The binder covers a patch of strands and loops on a DUF4907 domain-containing protein from Chitinophagales. A strand with several hydrophobic side chains runs through the patch, flanked by a polar stretch near the N-terminus and by loops containing proline and methionine.

Target sequence: MKKNLLLITILLLVTAIKISGQNVQGSSQVNTQSKLTYKIINSPYNTYGYDVYADGKLLIHQTSIPAMQGNKGFAAKTNAARVAELVIEKLHKGIMPPTITKEELQKLKVIP

The starting binder is a 125-residue nanobody: QVQLVESGGGLVQTGGSLRLSCAASGRTSSIRIMGWFRQAPGKEREFVSSINLDNGLAFYANSVKGRFTISRDNAKNTVYLQMNSLKAEDTAVYYCAAKDSYGFFGLGGNAKEYWGQGTQVTVSS

Computed backbone of the complex, before any changes:
């Protein structure tokens, strides 16, 4: 009698811990050693954006030109790639957040 | 619409700890990123931390790395900021923020950003 009650209690506690633990998730930190990659994506109006990945996990989904309003991306894939590479460079340098300014976009010649 | 409610602020001594919570309610299924900003008197609002709700990737301002940890409970639509080794410089109103696209808060495209009312954190000597 006592052994069976104790076993049921232990089983219920283990089950409850597993169920409770499934919903509370920790975090992983992007650092200067993370493997950063990007892909060019399609955006509205035949424009282009980029996805940036850290160790294979999606980090940034950018469908529009950063620092500008609206939903249009870059006119050319090469322009989107230049900005994605600048974002990756900033992340590797520990610049957080890796903000892109309109002035930087103009210097890269990726906007008119 | 999304509403954000912060809690857990207060008065703490230098070297102490606090845990902030931010609960999201409303149309939360579109939220991809949640995070924290802070604003000290006479200063501009600054980024503290953010987390991707889907994959758990987190970011920290350099001033808080190693001392603050962001985490999430997606079932409760809640994020937490564990603040350890607190300094006088950490005194600020802390704002929870959420956005409906992956990436960072700020200008850029049609992503909706939502802000809480803030919770005061005061670190005394």

All structures here, and every gain, loss or tie in binding, are computed rather than measured. Numbering is sequential along each chain and follows no antibody scheme.

At the start, the binder's CDR2 lies along target S27 to V30, while CDR3 meets target L58 to H61 and the loops around M68 and P97. Each round mutates the reference, meaning the best design so far. Residues belong to the binder unless marked as the target's.

## Round 1: L57T

L57, in CDR2, rests against target V30 and K57. With L57T, predicted affinity is maintained, and the reference stays.

Threonine only grazes target S28, V30 and L59, and N52 and N55 lose their hydrogen bonds to the backbone of target L58. These contacts appear dispensable here.

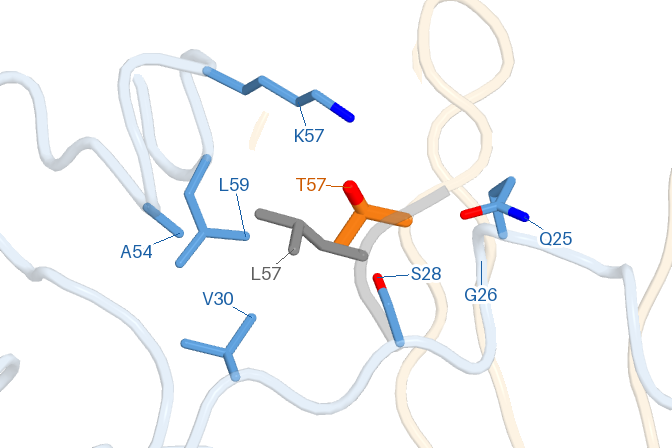
L57T near target V30, K57 and L59, with the old side chain in gray, the new one in orange and target residues in blue. Dashes in these pictures mark polar contacts in a single prediction; the text follows the consensus of the predictions, so the two can differ.

## Round 2: I51G

I51, also in CDR2, leans on target S27. The binder with I51G is predicted to match the reference, so the mutation is not kept.

Glycine makes no steady contact with the target. A hydrophobic side chain probably earns little against a small, polar serine.

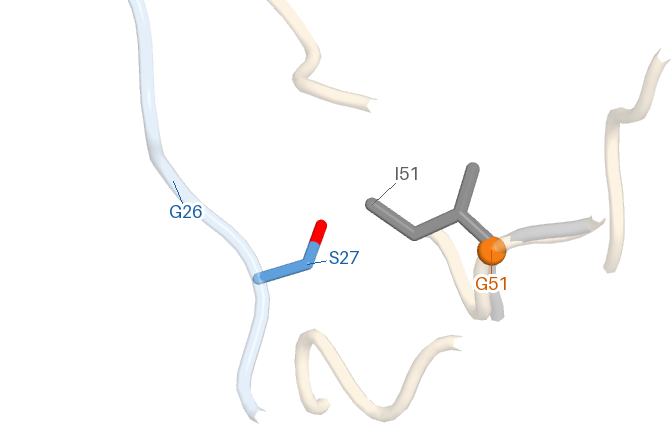
I51G beside target G26 and S27.

## Round 3: N110T

N110, in CDR3, sits against target N71. The computed affinity is unaltered by N110T, and asparagine stays.

Threonine touches the same residue, which suggests that either small polar side chain will serve.

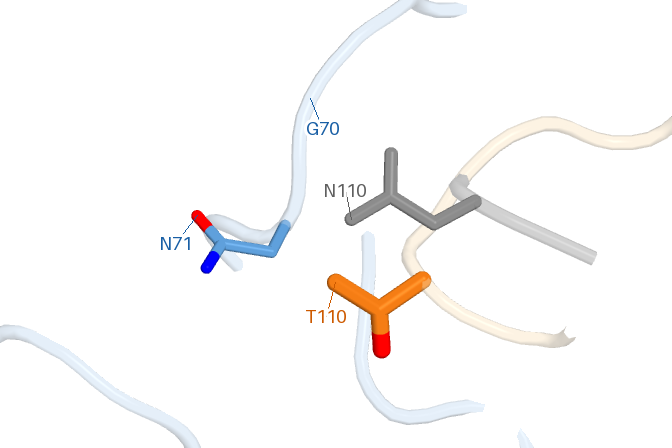
N110T beside target G70 and N71.

## Round 4: L57F

L57F puts an aromatic ring in place of the leucine on target V30 and K57. The likely effect is that binding gets neither stronger nor weaker, and leucine remains.

The ring keeps those contacts and reaches target S28 and A54, while N55 slips off target K57. The site seems to have room for bulk without rewarding it.

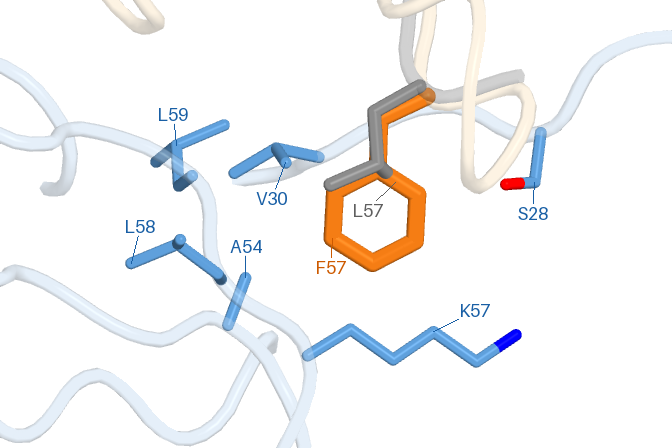
L57F among target S28, V30, A54 and K57.

## Round 5: G56D

G56, in CDR2, forms a backbone-to-backbone hydrogen bond with target S28. Taken alone, the G56D variant may well bind as tightly as the reference, and it is set aside.

The bond survives, as main-chain bonds often do when a side chain changes. Framework residue R72 loses a hydrogen bond to target Q25 at no apparent cost.

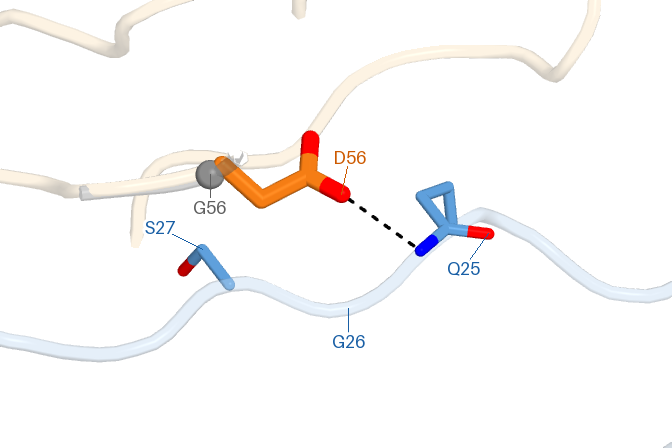
G56D near target Q25, G26 and S27.

## Round 6: F59R

F59, in CDR2, nestles against target V30, L59 and M96. F59R is expected to weaken binding greatly and is discarded.

The variant cannot be placed on the target with confidence, so its contacts are unknown. The likely trouble is that a charged group replaces a ring that fitted a hydrophobic cluster.

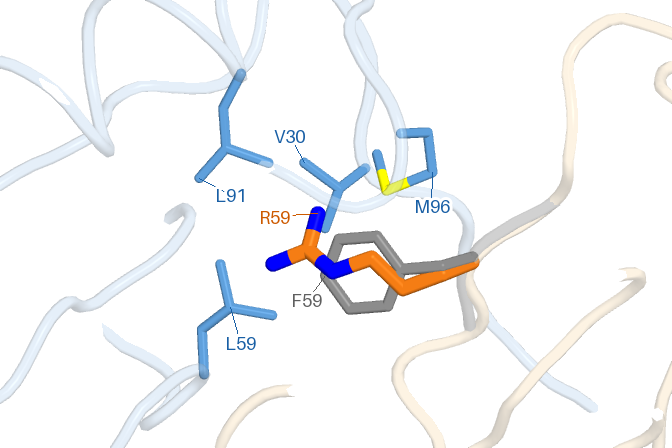
F59R, laid onto the earlier design's pose, among target V30, L59, L91 and M96.

## Round 7: A58S

A58, in CDR2, pairs its backbone with those of target S28 and V30. Predicted affinity holds steady with A58S, so alanine stays.

Serine keeps the pairing and adds a hydrogen bond to target S27. Such a bond may do little more than replace one made with water.

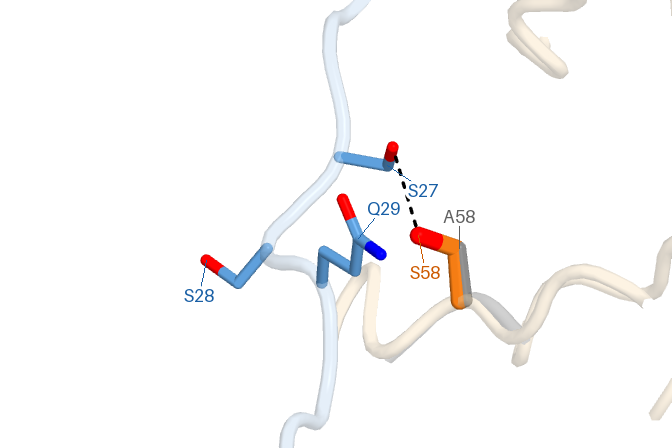
A58S alongside target S27, S28 and Q29.

## Round 8: L107Q

L107, in CDR3, only brushes target A67. The binder with L107Q is predicted to outbind the reference by a wide margin and becomes the new reference.

Glutamine lies against target P66 and T99 and hydrogen-bonds to the backbone of target I100, while its main chain pairs with target A67. Elsewhere, framework N62 gains a bond to the backbone of target G94. A long side chain with a polar tip probably suits this spot because it can satisfy exposed backbone groups, which leucine's side chain cannot.

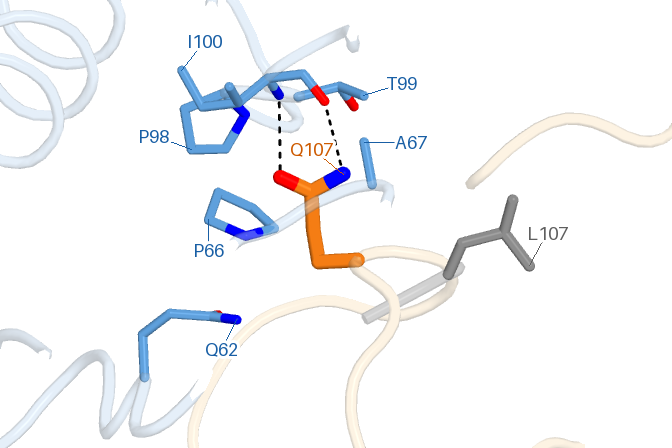
L107Q among target P66, A67, T99 and I100.

## Round 9: A58T

In the new reference, A58 pairs with the backbone of target S28. A58T leaves the computed affinity essentially unaltered and is not adopted in this round.

Threonine pairs with target S28 and V30 and adds bonds to the backbone of target S28 and Q29, while S101 loses one to the backbone of target H61. As with serine, extra hydrogen bonds bring no clear net benefit.

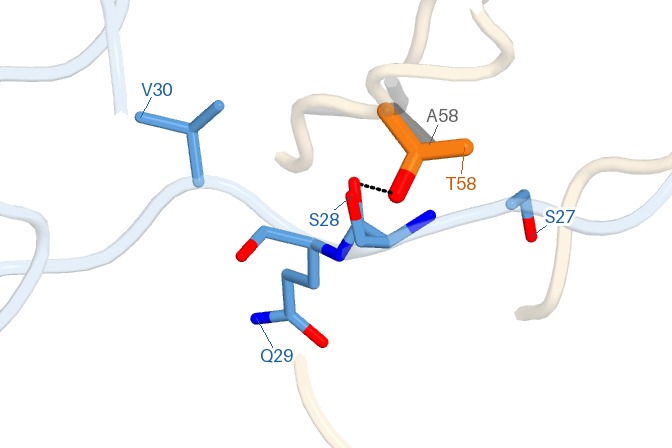
A58T beside target S28, Q29 and V30, with the old binder laid onto the new pose.

## Round 10: L57H

L57 now contacts target S28, V30 and L59. The likely effect of L57H is no real change in binding, and the reference stands.

Histidine settles on target V30 and K57, and N55 loses its bond to the backbone of target L58. Position 57 appears to accept quite different uncharged side chains.

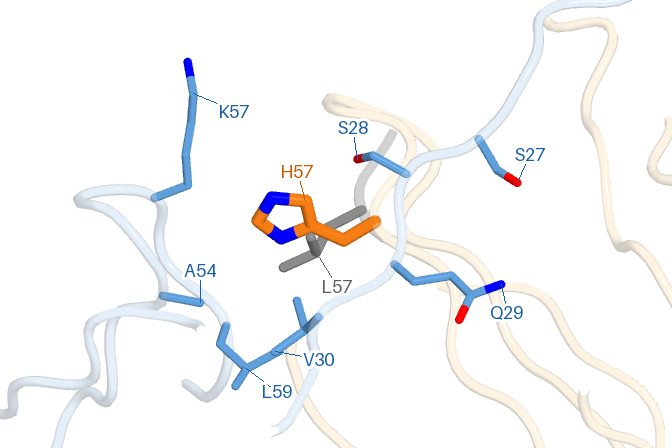
L57H near target V30, K57 and L59.

## Round 11: A58T+Q107F+G108R

A58 pairs with target S28, Q107 bridges the target loops at A67 and I100, and G108 skims target S64, A67 and M68. The A58T+Q107F+G108R variant may well bind far less tightly than the reference, and it is dropped.

T58 pairs with target S28 and V30. F107 loses glutamine's hydrogen bonds and only grazes target Q62, P66 and P98. R108 lies along target A67 to Q69 and bonds through its backbone to target S64, while G109 loses its pairing with target M68. A58T was neutral alone, so suspicion falls on the CDR3 mutations, though their effects cannot be separated.

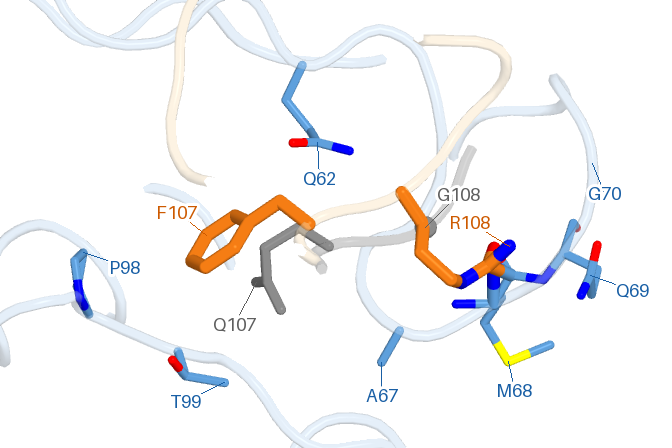
Q107F+G108R near target Q62, A67, M68, Q69 and P98.

## Round 12: N52V

N52, in CDR2, makes only glancing contact with target L58 in the reference. N52V is expected to improve binding and is carried forward.

Valine is just as loosely engaged. Elsewhere, L57 reaches target A54, A58 regains its pairing with target V30, and S101 loses its bond to target H61. Valine may help shape CDR2, but its own contacts do not explain the gain.

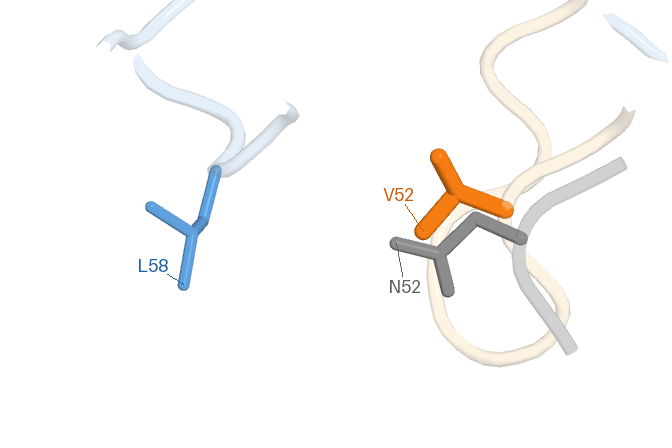
N52V beside target L58.

## Round 13: A58T+G108D+G109M

A58 pairs with target S28 and V30, G108 skims target S64, A67 and M68, and G109 pairs with the backbone of target M68. With A58T+G108D+G109M, predicted affinity improves, and all three mutations enter the reference.

T58 adds bonds to the backbone of target S28 and Q29, and D108 hydrogen-bonds to target S64. M109 trades glycine's backbone pairing for packing along target A67, M68 and Q69. N74 also engages target Q25, and N110 bonds to the backbone of target G70. Replacing the glycines may stiffen CDR3 and cover more surface, but no single mutation can be credited.

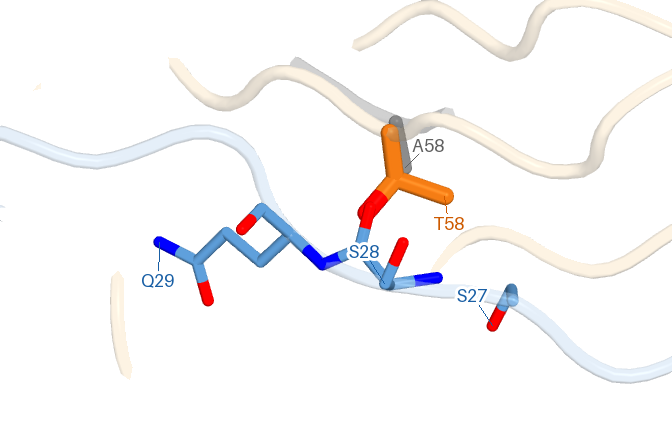
A58T alongside target S27, S28 and Q29.

## Round 14: N55M+L57K+Y102E

N55 touches target K57 and bonds to the backbone of target L58. L57 contacts target V30, A54, K57 and L59. Y102, in CDR3, covers target L58, I60 and H61. The binder with N55M+L57K+Y102E is predicted to underperform the reference and is not kept.

M55 loses the hydrogen bond, and K57 retains only target V30 and K57. E102 keeps the backbone pairing with target H61 but packs only against target L58. D108 gains contacts with target Q62 and T63, while T58, R72 and N74 lose bonds to the target's N-terminal stretch. Lost hydrophobic packing and lysine facing lysine are both plausible causes.

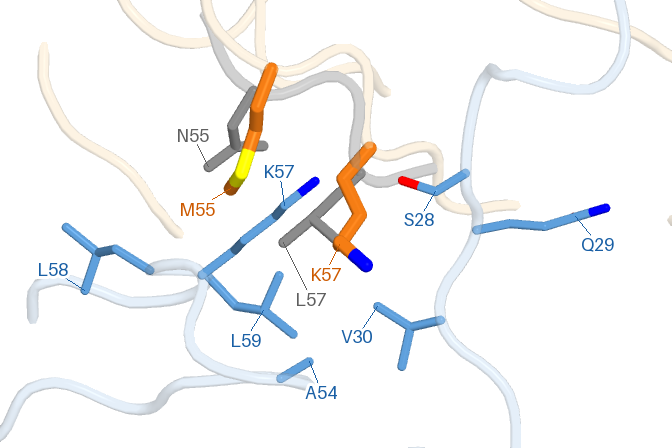
N55M+L57K near target V30, A54, K57, L58 and L59.

## Round 15: T58N+G103V+D108T

T58 bonds along target S28 to V30, G103 in CDR3 pairs with the backbone of target L59, and D108 bonds to target S64. Computed affinity is severely compromised by T58N+G103V+D108T, so the reference stands.

N58 keeps only the main-chain pairing, and T108 still bonds to target S64. V103 loses its pairing with target L59 and touches target Q62 instead. G56 and R72 also lose their bonds to target S28 and G26. Valine may crowd a close backbone approach that glycine allows, although this round does not isolate it.

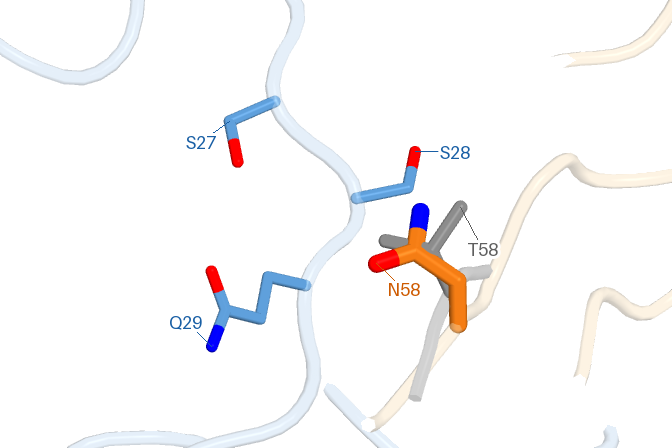
T58N beside target S27, S28 and Q29.

## Round 16: D108S

D108S changes only the aspartate that hydrogen-bonds to target S64. Binding is likely to be about the same, and aspartate stays.

Serine bonds to target Q62 instead, and M109 loses touch with target A67. The negative charge therefore seems unnecessary.

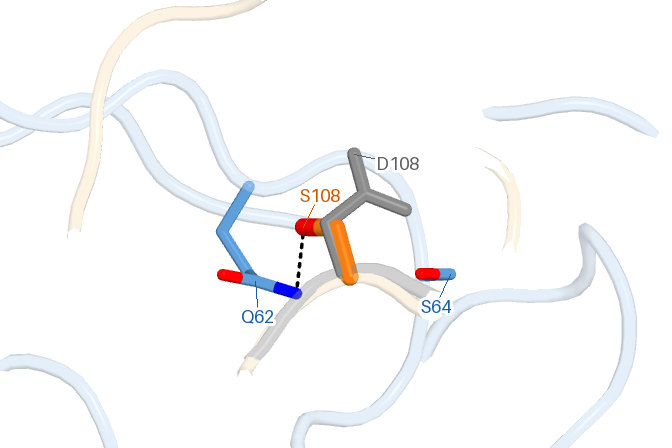
D108S near target Q62 and S64.

## Round 17: Y102L

Y102 lies across target L58, I60 and H61 and pairs with that histidine's backbone. Taken alone, the Y102L variant may well bind as tightly as the reference, which is retained.

Leucine preserves all these contacts, suggesting that the site needs hydrophobic cover rather than an aromatic ring or a hydroxyl.

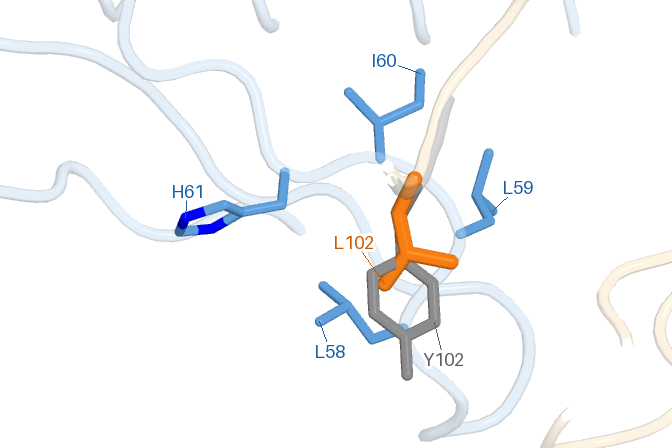
Y102L against target L58, I60 and H61.

## What the predictions favor

The best design overall comes from round 13 and carries N52V+A58T+L107Q+G108D+G109M. It has a confidently modelled interface and is predicted to bind far better than the start.

Final sequence: QVQLVESGGGLVQTGGSLRLSCAASGRTSSIRIMGWFRQAPGKEREFVSSIVLDNGLTFYANSVKGRFTISRDNAKNTVYLQMNSLKAEDTAVYYCAAKDSYGFFGQDMNAKEYWGQGTQVTVSS

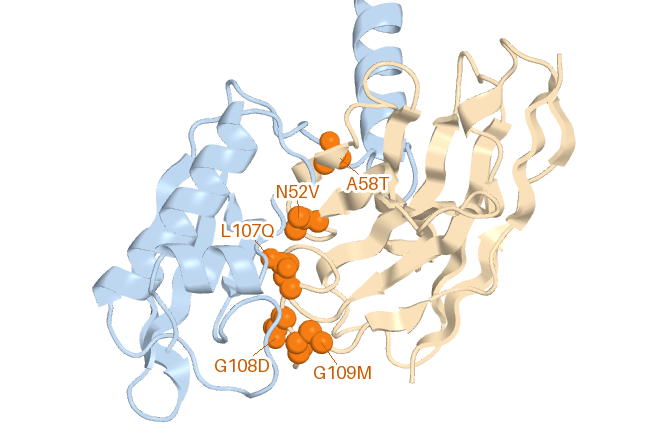
The final complex, with the target in pale blue, the binder in pale orange and side chains that differ from the start as orange spheres.

The predictions favor a hydrophobic core. F59 sits on target V30, L59 and M96, and tyrosine or leucine at 102 covers target L58 and I60. F47 and F104 pack around target M96 and P97, though neither was varied.

Around that core, the target offers backbone hydrogen bonds. Positions 56 and 58 pair with target S28 and V30, G103 pairs with target L59, and glutamine at 107, the largest predicted gain, reaches target A67 and I100. Valine is preferred to asparagine at 52. Aspartate or serine suits 108, alongside methionine at 109, whose separate contribution is untested. Positions 51, 57 and 110 tolerate the uncharged replacements tried singly.

The clearest thing to avoid is arginine in place of F59. Charges at 57 or 102, a side chain at 103, and bulky replacements at 107 and 108 also deserve caution, though those warnings come only from combined mutations.